Designing a minibinder for a DUF302 domain-containing protein

Our target is a DUF302 domain-containing protein from Pseudomonadota, or possibly one domain of it: MRNLLLAAVAATATAVHAADPSPIVTYSKKAKFEDVRDDLRLAIEGKGLVIDYQSYVNRMLERTGRDVGSARKLYVDVQAFVFCSAALSRKTMEADTANAALCPYSIAVYATAAEPDKVHVAYRRPWRPDGSGASKAALKEVEALLDRIAREAIGLRK

We begin with this 93-residue minibinder: SGQELLARIAELKAQGNPSDAQIYELRRMVLRLYVSFEPQVKARYARTGDERDAALYDDLLAKYMAFVTAKAEDIDYDALESLALDMIAFLNQ

Predicted complex (target, then binder):
């Protein structure tokens, strides 16, 4: 009787890890932060995408850290690029107008204080667990674009 | 620096058939000058209302985007030199 409970708990934990994909996709490489940041911008703009906004997240964290008395440094730097694809954004919204909440898209670049020469490029999947087949297909095209940009930024193929 | 960019443009134009690594470095150098230029011309337009600054921004944005989207073999080095000179002239004011 006691051994059945232990086996059931282990099986449940394994199923939970396999059930949901991570909402955040991350790539990394050893490099200077500024080089990967600039490579990310070039990967975006090289596809004819215009940057709507560049967020300097680390500057905001440093300001609020002084205000709230926190001296713990999380990042050497963290920034994000915000952009849309006019064609793909329209395609997602034609499939489901609620997809407006997933636009604009963003990709972050960061290096942690613990590993200052390991630079990450990360994006949130434009993904919904519910929705029509047409909406899921359109959002998958956007995810493919974000993934190509992120991989290019770290020097992976194309 | 802007002078380093101009020297690199001239070097790659004269060399012909630049390597992928050389093109990659060129694109970084152009980007780094452009991101210094772009917010300053926008700030000057916001301060002055001078439509020549809006026209300068629009012209240089179009040239910048043509460069960053071009395949390596299609880079117009004369247009790129013109873009770099215009940005340097603005930044030195």
């Amino acid at each position: 009787m006691r051994n059945l409970l232990l086996a059931a708990v282990a099986a449940t934990a394994t199923a939970v890890h396999a059930a949901d994909p991570s909402p955040i996709v991350t790539y990394s490489k050893k490099a200077k932060f500024e080089d990967v940041r600039d490579d990310l911008r070039l990967a975006i703009e090289g596809k004819g995408l215009v940057i709507d906004y560049q967020s300097y997240v680390n500057r905001m964290l440093e300001r609020t850290g002084r205000d709230v008395g926190s001296a713990r440094k999380l990042y050497v730097d963290v920034q994000a690029f915000v952009f849309c694809s006019a064609a793909l954004s329209r395609k997602t919204m034609e499939a489901d107008t609620a997809n407006a909440a997933l636009c604009p898209y963003s990709i972050a670049v960061y290096a942690t204080a613990a590993e200052p020469d390991k630079v990450h490029v990360a994006y949130r999947r434009p993904w919904r667990p519910d929705g029509s087949g047409a909406s899921k297909a359109a959002l998958k095209e956007v995810e493919a674009l974000l993934d190509r940009i992120a991989r290019e930024a770290i020097g992976l193929r194309k | 620096s802007g002078q380093e960019l101009l020297a690199r443009i001239a070097e790659l134009k004269a060399q012909g058939n630049p390597s992928d690594a050389q093109i990659y470095e060129l694109r970084r150098m152009v980007l780094r000058l452009y991101v210094s230029f772009e917010p300053q011309v926008k700030a000057r337009y916001a301060r002055t209302g001078d439509e020549r600054d809006a026209a300068l921004y629009d012209d240089l944005l179009a040239k910048y985007m043509a460069f960053v989207t071009a395949k390596a073999e299609d880079i117009d080095y004369d247009a790129l030199e013109s873009l770099a000179l215009d940005m340097i002239a603005f930044l030195n004011q």

The site centers on a target helix where acidic Asp35, Asp38, Asp39 and Glu45 lie alongside basic Arg41 and hydrophobic Leu42. The binder lays its second and third helices against this stretch and the following loop. Every structure here is predicted, and each mutation's effect is computed from the modelled interface rather than measured.

Our first step changes the binder's arginine 27 to isoleucine, leucine 31 to isoleucine and valine 68 to histidine. The modelled interface deteriorates sharply. Originally, Arg27 rests on target Leu42, Leu31 on target Asp38, Arg41 and Leu42, and Val68 on target Glu45. The variant cannot be placed reliably, so we cannot single out a cause, and we keep the starting design.

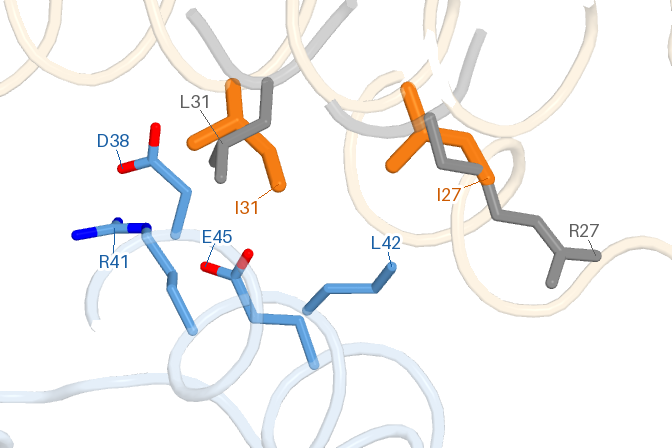
Leucine 31 and arginine 27 to isoleucine, with old side chains gray, new ones orange, and target Asp38, Arg41, Leu42 and Glu45 blue. These views use one predicted model apiece and draw its polar contacts as dashes; the text counts only contacts that most of the models share.

Next come proline 39 to glutamate and glutamine 40 to arginine, in the second helix, and the modelled interface improves. Neither old residue holds a steady contact. Now Glu39 grazes target Tyr56, while Arg40 stays unengaged. Removing proline may help the helix, but the contacts explain little. Both mutations enter the best design so far.

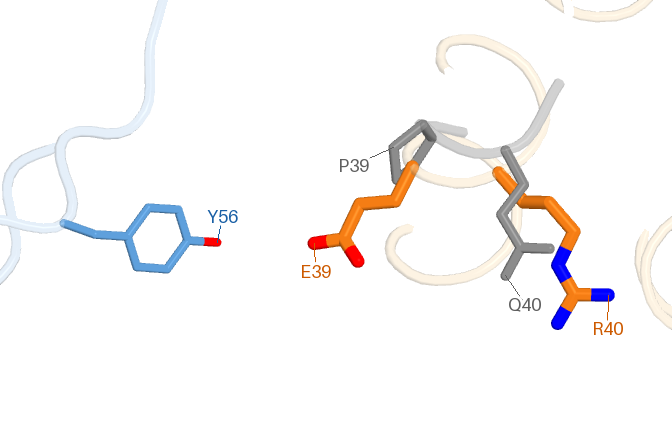
Proline 39 to glutamate and glutamine 40 to arginine, with target Tyr56.

Leucine 31 to valine, paired with methionine 87 to leucine, is disfavored by the calculation. Val31 keeps leucine's target neighbors, and position 87, in the fourth helix, stays outside the interface. Binder Glu39 gains a salt bridge to target Arg59, while binder Thr69 leaves target Gly46.

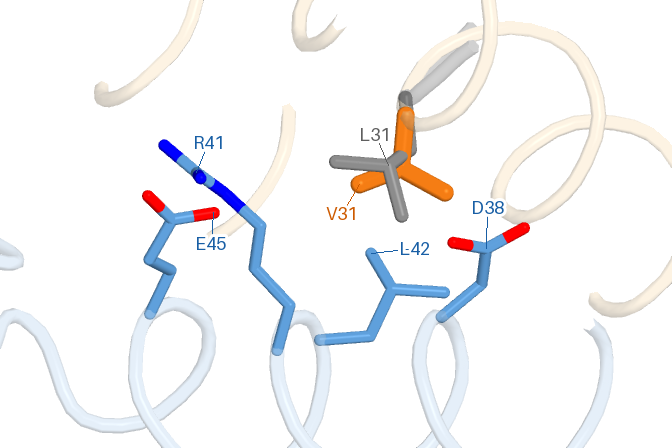
Leucine 31 to valine, with target Asp38, Arg41, Leu42 and Glu45.

With leucine 31 to isoleucine alone, the modelled interface deteriorates. Ile31 still meets target Arg41 and Leu42 but loses Asp38, and binder Arg32 comes near the similarly charged target Arg37. Isoleucine branches closer to the backbone, which may fit less comfortably in this setting.

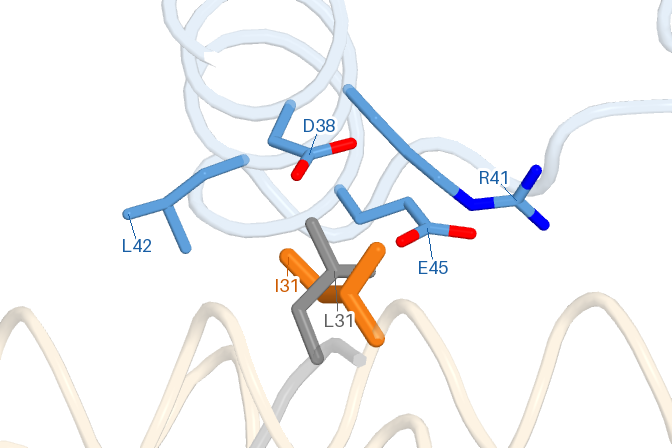
Leucine 31 to isoleucine, facing target Asp38, Arg41, Leu42 and Glu45.

What about leucine 31 to valine by itself? The calculation disfavors it. Its packing partners are unchanged, though binder Arg32 again approaches target Arg37. With these surroundings, leucine's reach and shape seem to suit the site better.

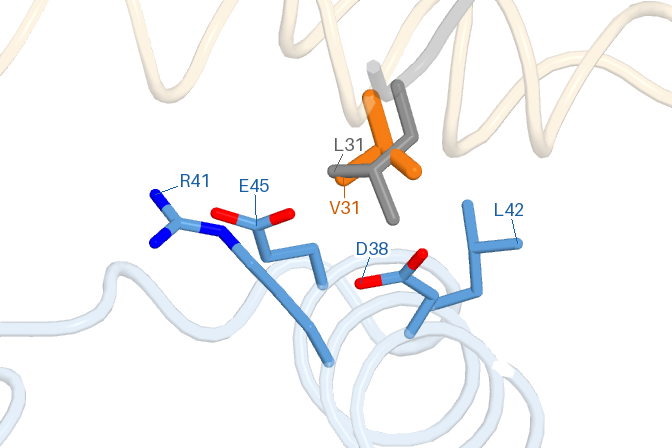
Leucine 31 to valine, beside target Asp38, Arg41, Leu42 and Glu45.

Now we combine tyrosine 24 to arginine, arginine 27 to leucine and tyrosine 64 to lysine, and the modelled interface deteriorates. Position 24 loses its hydrogen bond to target Asp39, while Leu27 maintains the contact with target Leu42. In the third helix, Lys64 trades a hydrogen bond to target Glu45 for a salt bridge, but sits near target Arg41. Repulsion there may offset the new attraction.

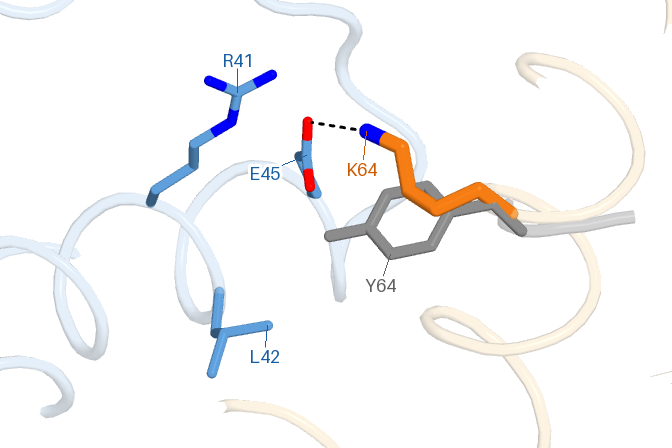
Tyrosine 64 to lysine, with target Arg41, Leu42 and Glu45.

Tyrosine 24 to leucine is favored by the calculation. Tyrosine packs against target Asp39 and hydrogen bonds to it, whereas leucine only brushes Asp39 and Leu42. Evidently that hydrogen bond is dispensable, though such light contacts hardly explain the gain. We carry Leu24 forward.

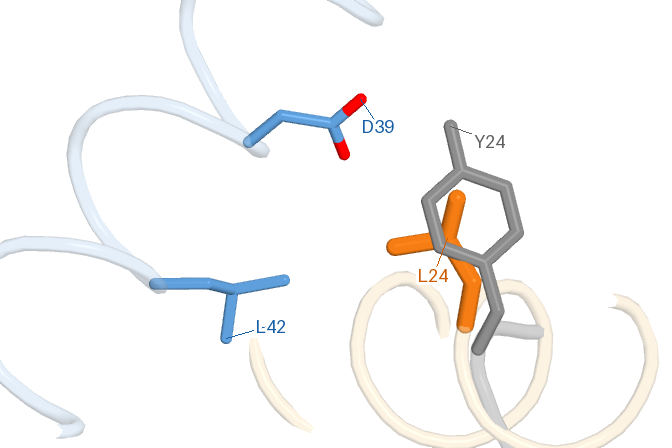
Tyrosine 24 to leucine, with target Asp39 and Leu42.

Aspartate 59 to glutamate leaves the modelled interface essentially unchanged. This third-helix position keeps its charge and has no lasting target contact in either form. We retain Asp59.

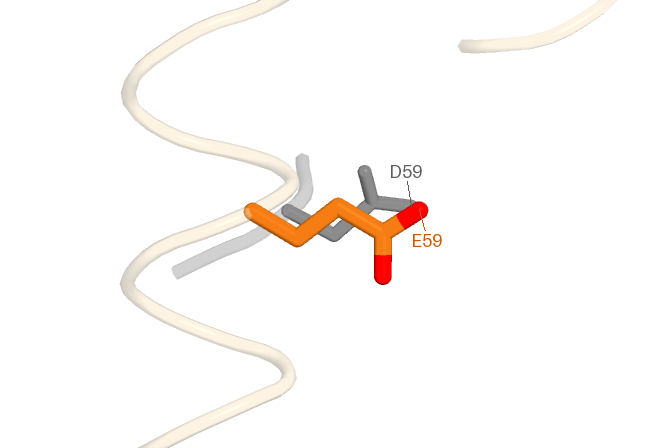
Aspartate 59 to glutamate, with no target residue near enough to draw.

When we change valine 68 to arginine, the modelled interface deteriorates. Valine simply leans on target Glu45, while arginine forms a salt bridge with it and a hydrogen bond to the backbone of target Leu42. Contacts with target Tyr56 and Val50 appear elsewhere. However, binder Arg28 loses its packing and salt bridge with target Asp35, and Thr69 leaves target Gly46. The longer side chain may shift the binder at a net cost.

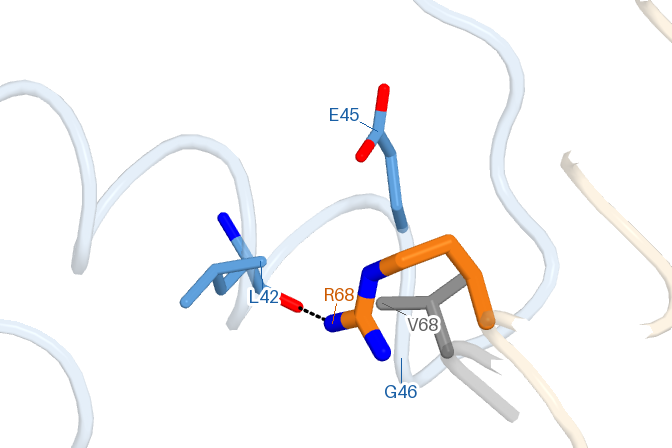
Valine 68 to arginine, with target Leu42, Glu45 and Gly46.

Leucine 24 to phenylalanine together with leucine 31 to glutamate is strongly disfavored. No dependable arrangement of the complex emerges. A carboxylate where Leu31 meets target Asp38 and Leu42 could bring repulsion and spoil hydrophobic packing, but Phe24 may contribute too.

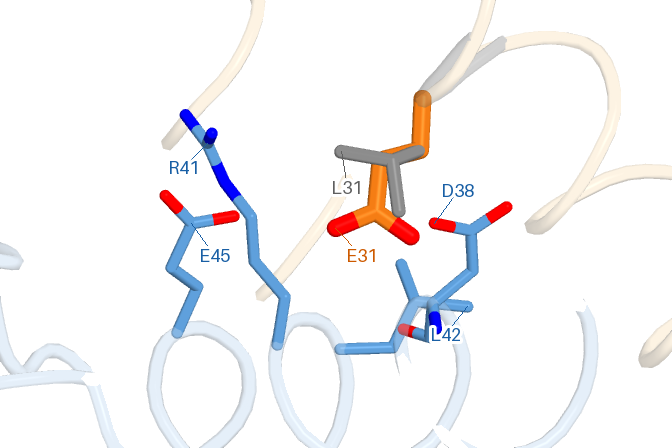
Leucine 31 to glutamate, overlaid on the earlier pose, with target Asp38, Arg41, Leu42 and Glu45.

The next step is arginine 32 to methionine, and the modelled interface deteriorates greatly. Arg32 forms salt bridges with target Asp35 and Asp38, whereas neutral methionine finds no stable partner. Binder Arg28 also loses its bridge to Asp35. Because this mutation comes alone, it argues directly that this acidic patch calls for positive charge.

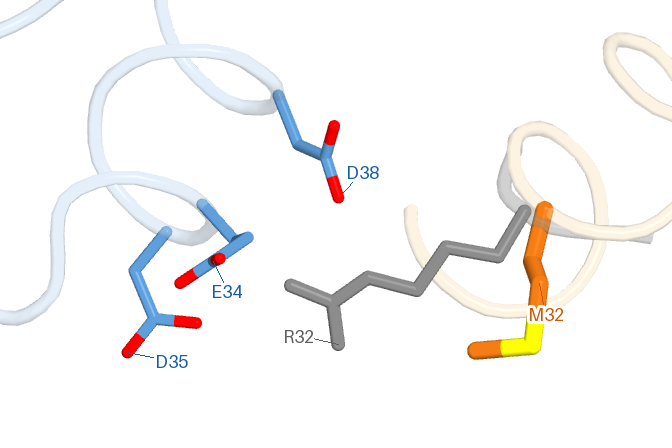
Arginine 32 to methionine, with target Glu34, Asp35 and Asp38.

A helical turn along, binder valine 35 to aspartate is disfavored. A glancing contact with target Arg41 becomes a salt bridge, so the contacts alone do not explain the result. Perhaps the bridge fails to repay aspartate's loss of surrounding water and its low helix propensity.

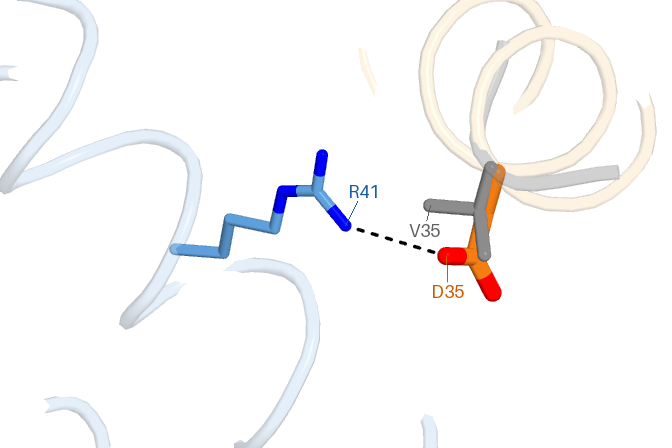
Valine 35 to aspartate, with target Arg41.

We then take arginine 28 to isoleucine, leucine 31 to phenylalanine and threonine 69 to leucine. The modelled interface deteriorates severely, leaving the binder's placement uncertain. Isoleucine cannot reproduce Arg28's salt bridges to target Asp35 and Asp39, and the other mutations add bulk where the old residues meet target Leu42 and Gly46. Any of these could matter.

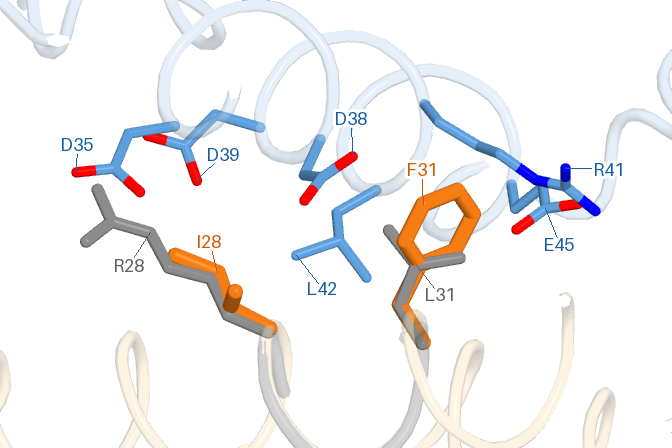
Leucine 31 to phenylalanine and arginine 28 to isoleucine, overlaid on the earlier pose, with target Asp35, Asp38, Asp39, Arg41, Leu42 and Glu45.

Arginine 32 to leucine with valine 68 to methionine is disfavored by the calculation. Position 32 gives up target Asp35 and Asp38, and Met68 rests on target Leu42 instead of Glu45. Binder Arg28 and Thr69 also part from target Asp35 and Gly46, respectively. Lost charge pairing is again a plausible cause.

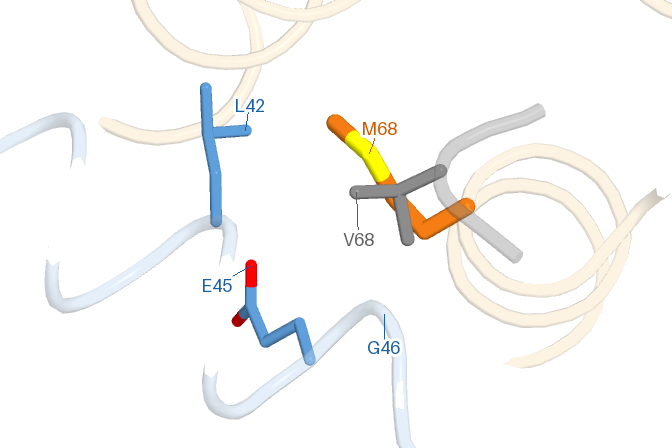
Valine 68 to methionine, with target Leu42, Glu45 and Gly46.

With arginine 28 to methionine and leucine 31 to valine, the modelled interface deteriorates steeply. Met28 lies against target Asp38, Asp39 and Leu42 but cannot form arginine's salt bridges, and Val31 loses target Asp38. The setback exceeds that of Val31 alone earlier, suggesting that packing cannot replace the charge at position 28.

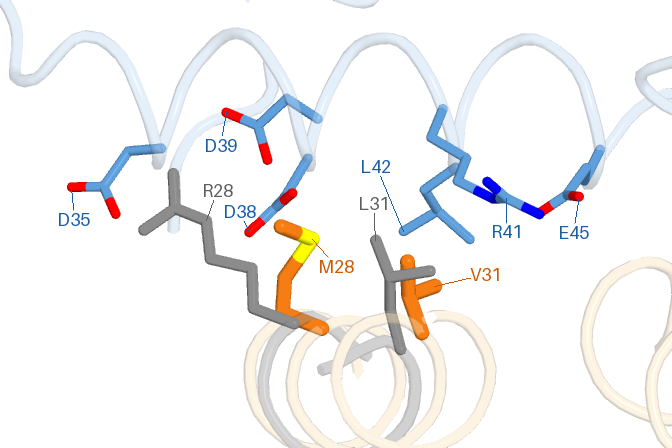
Arginine 28 to methionine and leucine 31 to valine, with target Asp35, Asp38, Asp39, Arg41, Leu42 and Glu45.

Another step joins leucine 24 to valine, leucine 31 to isoleucine and glutamate 38 to lysine, and the calculation disfavors it. Val24 no longer reaches target Leu42, while Ile31 keeps leucine's partners. Binder Glu38 forms a salt bridge with target Arg41, so lysine puts repulsion in place of attraction, which probably contributes.

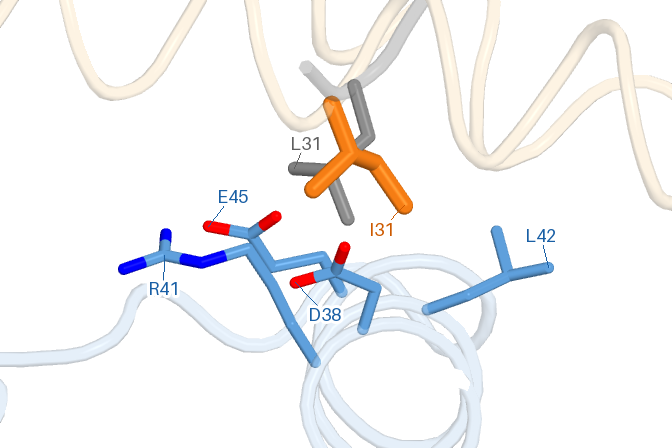
Leucine 31 to isoleucine, near target Asp38, Arg41, Leu42 and Glu45.

Now take valine 30 to alanine, leucine 31 to valine and tyrosine 64 to tryptophan. The modelled interface improves. Position 30 stays off the target, and Val31 meets target Asp38, Arg41 and Leu42, as leucine does. Trp64 preserves the packing and hydrogen bond with target Glu45 while extending to Leu42. Binder Val35 settles against target Arg41 and binder Glu39 hydrogen bonds to target Tyr56, although Arg32 nears target Arg37. The larger ring may complement the smaller valine, but no variant isolates its effect. We keep all three mutations.

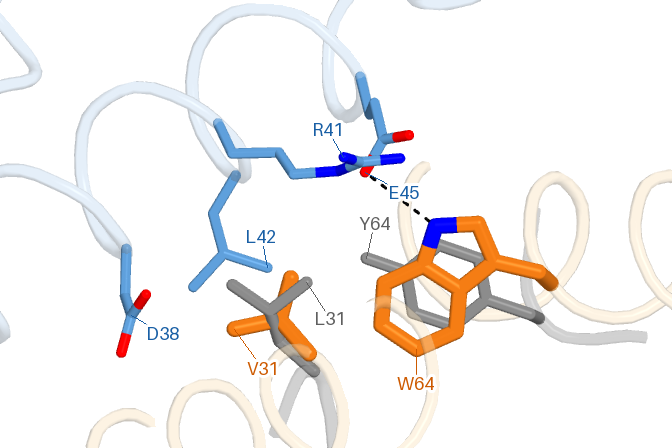
Leucine 31 to valine and tyrosine 64 to tryptophan, with target Asp38, Arg41, Leu42 and Glu45.

That gives the best design overall, carrying Leu24, Ala30, Val31, Glu39, Arg40 and Trp64. Its interface is confidently predicted and strongly favored over the starting one.

Here is its sequence: SGQELLARIAELKAQGNPSDAQILELRRMAVRLYVSFEERVKARYARTGDERDAALYDDLLAKWMAFVTAKAEDIDYDALESLALDMIAFLNQ

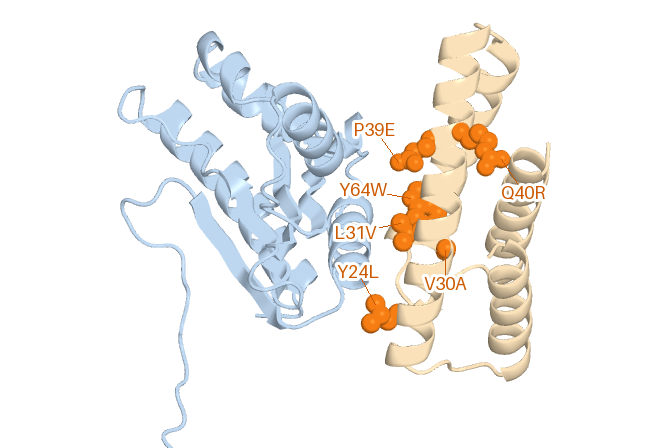
The final complex, with the target pale blue, the binder pale orange and side chains that differ from the start as orange spheres.

So what does this target want? The predictions favor arginines at binder positions 28 and 32, facing target Asp35, Asp38 and Asp39, and retain binder Glu38 opposite target Arg41. Around target Leu42 they favor an aliphatic residue at 31: leucine, or valine when accompanied by Ala30 and Trp64. At 64, the preferred designs have an aromatic ring that hydrogen bonds to target Glu45. The predictions also favor leucine at 24, compact valines at 35 and 68, and Glu39 with Arg40 as a pair.

They argue against making binder position 28 or 32 hydrophobic, and, less directly, against charge at 31 or lysine near target Arg41. And as binder positions 35 and 68 show, an added salt bridge need not improve the modelled interface as a whole.